# Designing a minibinder against a HicB family antitoxin

The target is a bacterial toxin-antitoxin system HicB family antitoxin.

Target sequence: MVERRKPGTRPRGARVSINVRVPLDHHAVYTRHAEELGIPLGSWVALQLADAQNLPVPAYIEEELRRAQARRDAEDSRQELPMPRTA

Starting binder: DHFFIRLLLIILLIIIIKVKELIRKAKRKKLSRKSVKNNFQMIKIEIKKKLQKIKEGLDSKEEKELMQIVMNIIREFFREQEKKVDKFLDQ

Here is the predicted structure of the unmutated complex.
């Protein structure tokens, strides 16, 4: 007997995969863009398709972007120039 | 009649202002390339959400079709604004 242990977790909605093959040098560009935004490549692709087709951005992707921005803000704060306390 | 034209002009102005504010913030705080790109993406999402909400509130199919044209123009305008942001980052 195996019981389900995680009831009540909200699904991200129904999703299906799309399997495509792209040139290797195109894949490198896509990967770089996804890394710049701080989100998974698959999320970056979905974002581009939603943008191109004027579809809503999935909420989970918006959350990924929000978390990536929070990480960048934290890193930028640690690397800010010292406050000018001396006149 | 001229509702969609006025909406388009207002949204384009808002985008221009938000992009200018992002660039000014990036210069003042010396934001990283990744931070600027993420902020720009968040501006796009914010505007897109507002446009989708307006479209869903339209009553006629004809109005929804006109709204789609407006959204297409705004999408292309964002592509041009992204080029401006990239040019700033490449300096």
């Amino acid at each position: 007997m195996v019981e389900r242990r995680k009831p009540g977790t909200r699904p991200r909605g129904a999703r299906v995969s799309i399997n495509v093959r792209v040139p290797l040098d195109h894949h490198a560009v896509y990967t770089r863009h996804a890394e710049e935004l701080g989100i998974p490549l698959g999320s970056w692709v979905a974002l581009q398709l939603a943008d191109a087709q004027n579809l809503p951005v999935p909420a989970y992707i918006e959350e990924e972007l929000r978390r990536a921005q929070a990480r960048r803000d934290a890193e930028d704060s640690r690397q800010e120039l010292p406050m000018p306390r001396t006149a | 009649d001229h509702f969609f034209i006025r909406l388009l002009l207002i949204i384009l102005l808002i985008i221009i202002i938000k992009v200018k504010e992002l660039i000014r913030k990036a210069k003042r705080k010396k934001l990283s390339r990744k931070s600027v790109k993420n902020n720009f993406q968040m501006i796009k999402i914010e505007i897109k959400k507002k446009l989708q909400k307006i479209k869903e509130g339209l009553d006629s199919k004809e109005e929804k079709e006109l709204m789609q044209i407006v959204m297409n123009i705004i999408r292309e305008f964002f592509r041009e604004q992204e080029k401006k942001v990239d040019k700033f980052l490449d300096q």

Every structure and binding outcome here is predicted by computation rather than measured.

## The target's Asn54 loop and Leu37 patch

What happens with K48V+R79N, when binder Lys48 hydrogen-bonds to the backbone of target Ala50 and Leu55, and binder Arg79 has no steady target contact?

The mutant shows a predicted loss. Neither new residue keeps a steady contact, and binder Arg75 loses its bond to target Ala52. Valine's inability to form side-chain hydrogen bonds is a likely cause, though the changes are not separated.

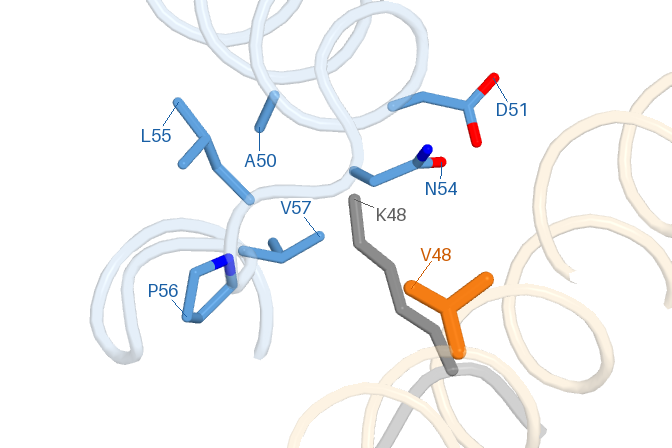
K48V near target Ala50, Asn54 and Leu55, with the old side chain gray, the new one orange and target residues blue. Each close-up shows one of several predicted models, with close polar atoms joined by dashes; the description keeps to bonds found in a majority of the models.

Binder Gln52 bonds to the backbone of target Asn54 and touches Pro56, while binder Arg75 lies against target Asp51 and Ala52. How does Q52V+R75E fare?

It brings a predicted loss against the starting design. The mutant cannot be placed reliably on the target. Repulsion between its Glu75 and target Asp51 may contribute, as may the removal of glutamine's amide.

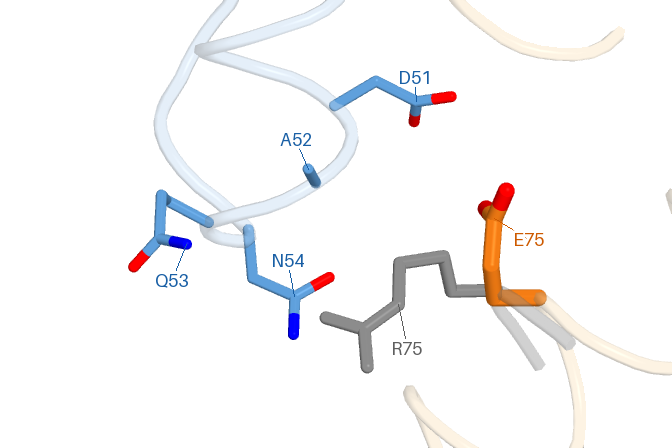
R75E beside target Asp51, Ala52 and Asn54.

What about N38Q+Q41L? Binder Asn38 bonds to the backbone of target Leu37 and Leu65, and binder Gln41 rests among target Leu37, Leu47 and Leu65.

The predicted loss is large, so the starting design remains the current lead. No dependable arrangement emerges. Either new side chain may fit poorly near these leucines.

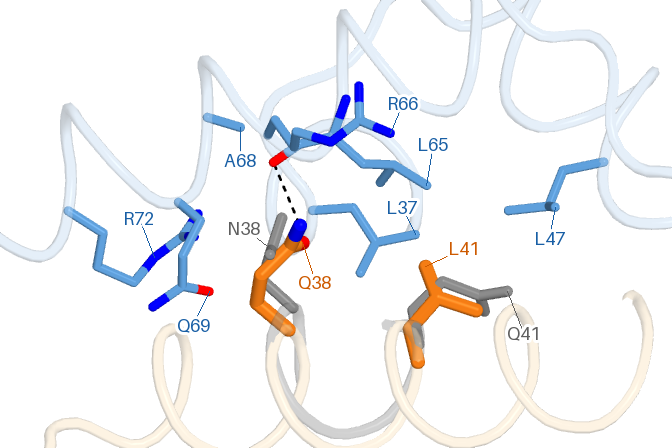
N38Q+Q41L near target Leu37, Leu47, Leu65 and Gln69.

Binder Gln68 only grazes target Asn54. What does Q68D do?

It gives a predicted gain and becomes the current lead. Asp68 hydrogen-bonds to target Asn54, plausibly because its carboxylate is a well-placed acceptor. Nearby, binder Arg75 shifts its backbone bond from target Ala52 to Asp51, and binder Lys44 loses its salt bridge to that aspartate.

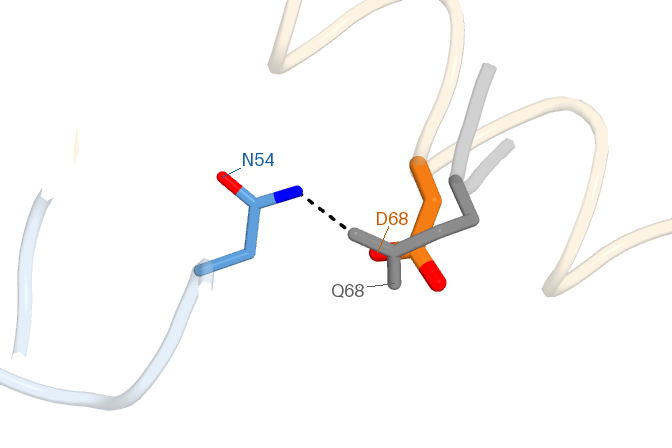
Q68D beside target Asn54.

## Around target Glu36 and Arg72

In the current lead, binder Lys34 touches target Glu36 and Arg72, and binder Lys48 now forms a salt bridge with target Asp51. What follows from K34R+K48N?

A predicted gain follows, and both changes are carried forward. Arg34 keeps lysine's contacts, while Asn48 bonds to the backbone of target Leu55, as binder Gln52 now does too. A short amide may suit this loop's backbone, though neither change is tested alone.

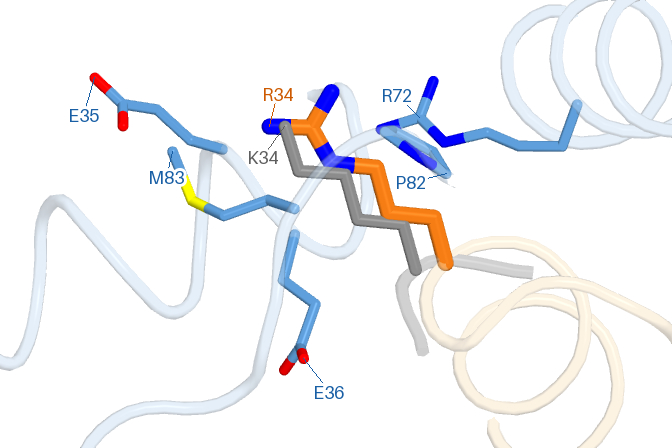
K34R near target Glu36 and Arg72.

Binder Arg34 sits against target Glu36 and the like-charged Arg72, binder Asn48 bonds to target Leu55, and binder Asp86 makes no lasting contact. How does R34E+N48F+D86S compare?

This is a large predicted loss. Glu34 touches the same target pair, but Phe48 gives up the backbone bond and merely brushes target Asn54. That missing bond is a plausible cause, although an acid beside target Glu36 could also hurt.

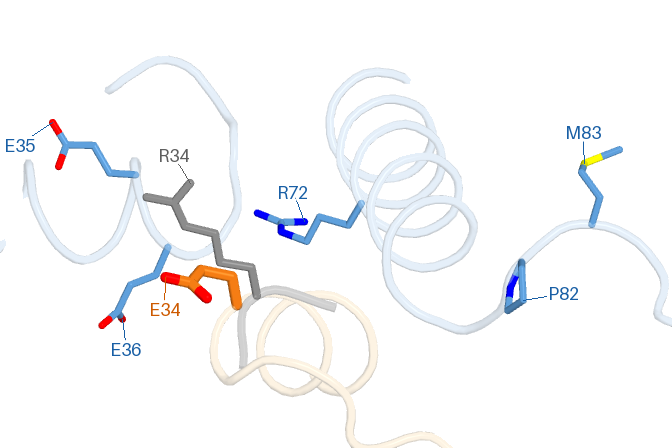
R34E near target Glu36 and Arg72.

What comes of R34K+K37I+I45V, given that binder Arg34 touches target Glu36 and Arg72, binder Lys37 touches target Glu36, and binder Ile45 meets target Val57 and Glu62?

A predicted gain makes this mutant the current lead. Ile37 reaches target Leu37 as well as Glu36, while Lys34 retains only target Arg72 and Val45 only target Glu62. Binder Asn38 adds a bond to target Arg72, and binder Asn48 to the backbone of target Val57. Added nonpolar contact and better-seated amides may both help, but the credit belongs to the set.

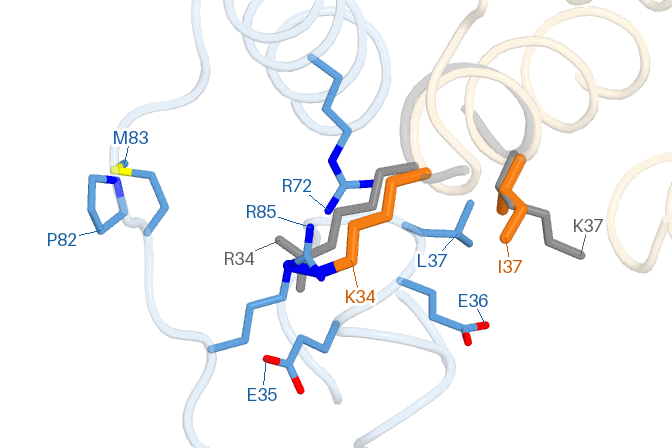
R34K+K37I near target Glu36, Leu37 and Arg72.

## Target Asp51 and the leucine patch

Binder Leu31 skims target Asp76, binder Glu46 has no steady target partner, and binder Arg75 bonds to target Asn54 and the Asp51 backbone. What is the effect of L31I+E46K+R75E?

The mutant suffers a large predicted loss, and its position on the target is uncertain. As with the earlier R75E mutant, a negative charge near target Asp51 is a reasonable suspect, though not an isolated one.

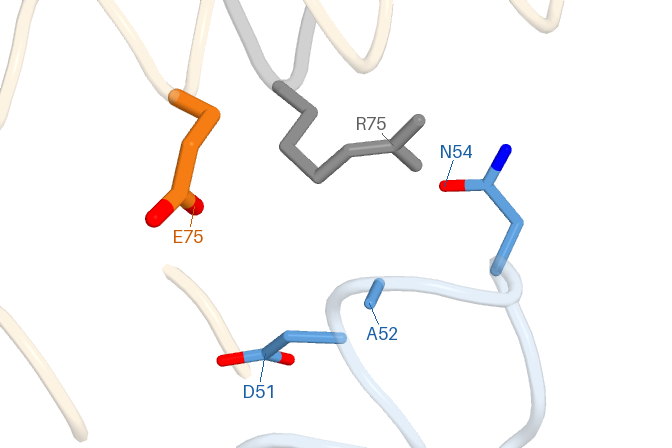
R75E near target Asp51, Ala52 and Asn54.

How does N38E+Q41L+Q52K perform? Binder Asn38 bonds to target Leu37 and Arg72, binder Gln41 sits among the target leucines, and binder Gln52 bonds to the backbone of target Asn54 and Leu55.

A large predicted loss results, with no trustworthy model of the complex. Charged replacements may fail to reproduce the bonds of amides, which both donate and accept, but Q41L could also be responsible.

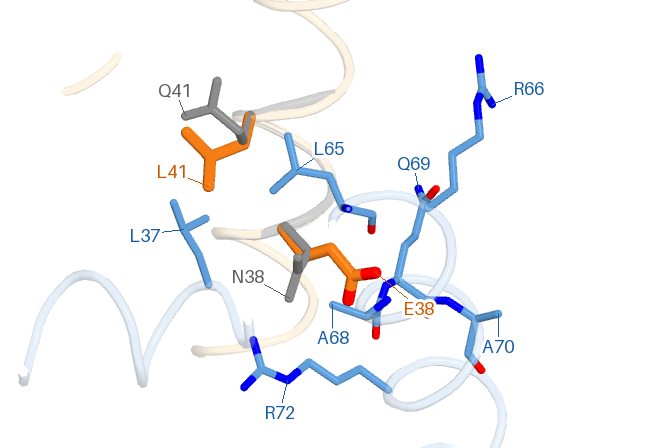
N38E+Q41L, with the mutant laid onto the earlier design's pose, near target Leu37, Leu65 and Arg72.

Binder Ile37 contacts target Glu36 and Leu37, and binder Gln41 contacts target Leu37, Leu47 and Leu65. Where does I37K+Q41V land?

Predicted binding is essentially unchanged, and the current lead stays. Lys37 loses touch with target Leu37, while Val41 keeps target Leu37 and Leu65. This suggests that position 41 can do without an amide, at least in this pairing.

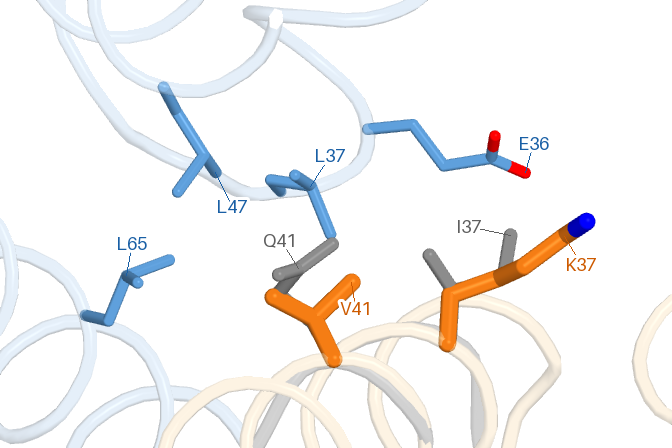
I37K+Q41V near target Glu36, Leu37, Leu47 and Leu65.

## The target's loop backbone and Asp76

What does N48L+M71T do, when binder Asn48 bonds to the backbone of target Leu55 and Val57, and binder Met71 leans on target Asn54?

It produces a predicted loss. Thr71 still meets target Asn54, but Leu48 makes only glancing contact with target Asp51, and binder Gln52 also loses its loop bonds. Leucine is close to asparagine in size, so the missing polar group is the likelier problem.

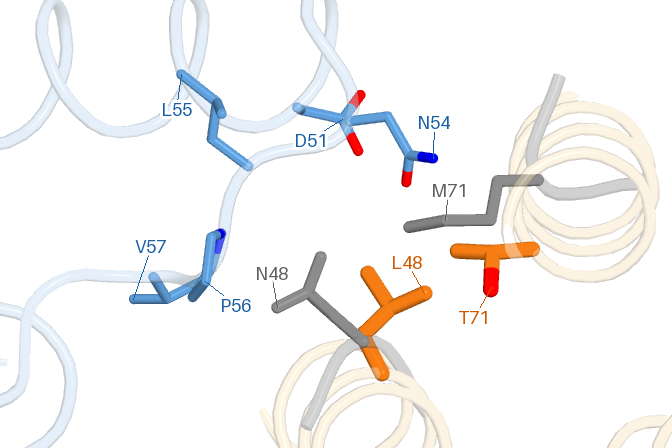
N48L+M71T near target Asp51, Asn54, Leu55 and Val57.

Binder Leu31 and Lys55 lightly touch target Asp76 and Asn54, respectively. How does L31I+K55E turn out?

The outcome is a predicted loss. Ile31 sits more fully against target Asp76, and Glu55 stays at the fringe of target Asn54. Binder Asn48 loses its backbone bonds and binder Gln52 its bond to target Leu55, which suggests an indirect disturbance at the loop.

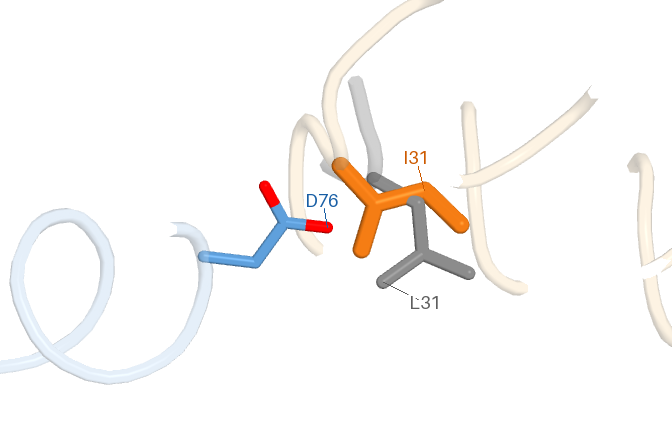
L31I beside target Asp76.

## Along the binder's second helix

What happens when Q41L alone replaces the binder glutamine lying against target Leu37, Leu47 and Leu65?

There is a large predicted loss. Leu41 touches the same leucines, while binder Ile37 loses target Leu37 and binder Asn38 loses target Ala68. These shifts hardly explain the size of the loss. Since valine is tolerated alongside I37K, leucine's shape seems more at fault than its nonpolar character.

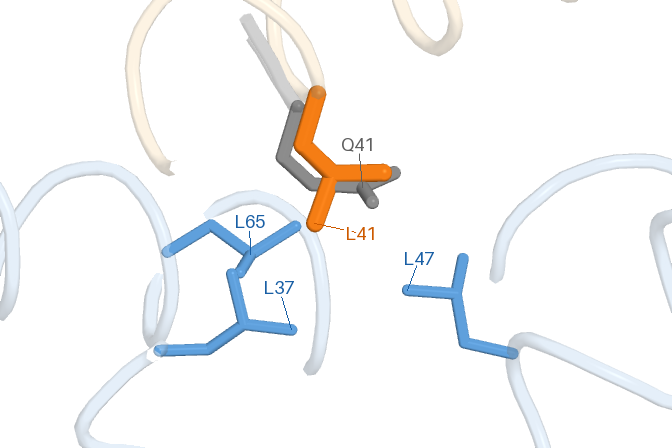
Q41L among target Leu37, Leu47 and Leu65.

Binder Lys34 lies against target Arg72, binder Ser35 bonds to target Asp76, and binder Arg75 bonds to target Asp51 and Asn54. What results from K34Q+S35D+R75M?

The predicted loss is large, and the binder's placement is unresolved. Asp35 may repel target Asp76, and methionine cannot supply arginine's hydrogen bonds. Either could outweigh any relief from removing a positive charge near target Arg72.

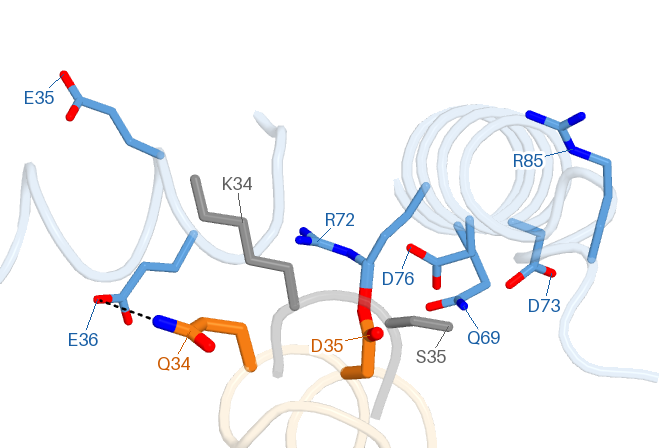
K34Q+S35D near target Glu36, Arg72 and Asp76.

How does N48Y fare alone, replacing the binder asparagine that bonds to the backbone of target Leu55 and Val57?

It causes a large predicted loss. Tyr48 rests against target Asp51 without those bonds, and binder Gln41 loses contact with target Leu47. The bulky ring probably holds its hydroxyl too far out to substitute for the amide.

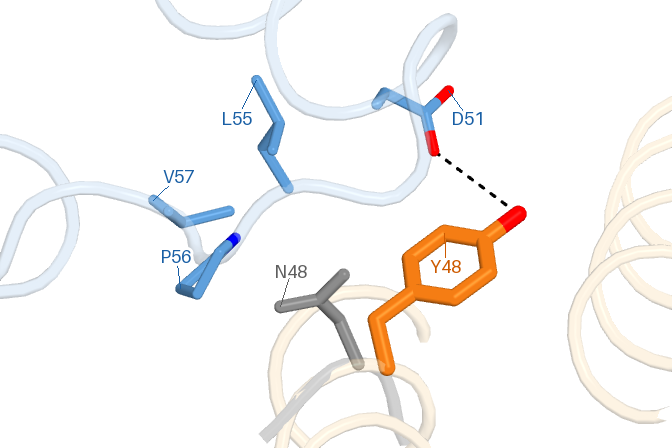
N48Y near target Asp51, Leu55 and Val57.

Binder Asn38 bonds to target Leu37 and Arg72, while binder Asn48 and Gln52 bond to the target loop's backbone. What does N38K+N48R+Q52N bring?

It brings a large predicted loss, with no reliable bound arrangement. Lys38 may repel target Arg72, while Arg48 may be too long and Asn52 too short to preserve the loop bonds. Their contributions cannot be separated.

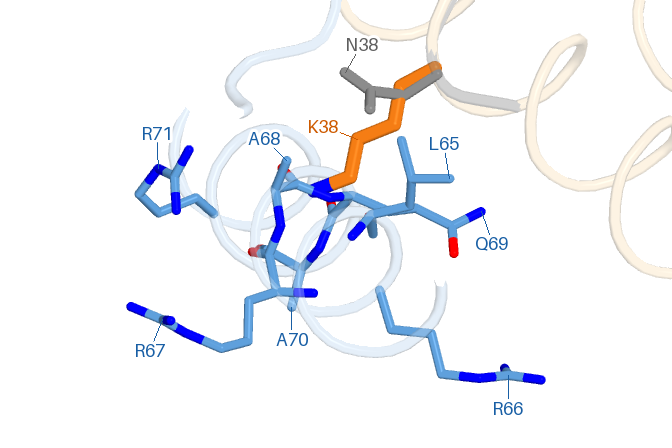
N38K, with the mutant laid onto the earlier design's pose, near target Leu65, Ala68 and Gln69.

## The whole interface

The best design comes from the R34K+K37I+I45V mutant. It differs from the start by K37I+I45V+K48N+Q68D, since position 34 returns to lysine. Overall it shows a large predicted gain, with a confidently modelled interface.

Final binder: DHFFIRLLLIILLIIIIKVKELIRKAKRKKLSRKSVINNFQMIKVEINKKLQKIKEGLDSKEEKELMDIVMNIIREFFREQEKKVDKFLDQ

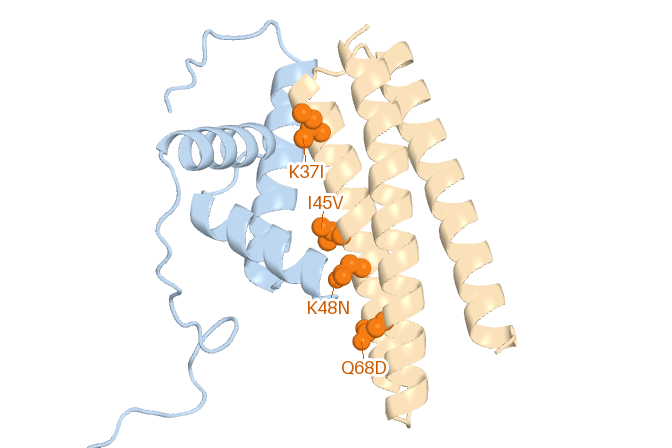
The final complex, with the target pale blue, the binder pale orange and side chains that differ from the start as orange spheres.

The predictions favor amides at binder positions 48 and 52 that bond to the target backbone from Asn54 to Val57. The evidence is clearest for binder Asn48, since every mutant replacing it fares worse. Binder Asp68 gives a predicted gain on its own, although its bond to target Asn54 is not among the final contacts.

At the target's leucine patch, the predictions favor binder Asn38 and Gln41, with Val41 tolerated in one pairing, and Ile37 and Val45 supported as part of a set. They also favor keeping binder Arg75 beside target Asp51 and binder Ser35 beside target Asp76. Support for these two, as for Asn38 and Gln52, comes only from combined changes.

The binder residues most clearly disfavored are leucine at 41 and tyrosine at 48. Combined changes also argue against other nonpolar or bulky residues at 48, and against acids facing target Asp51 or Asp76.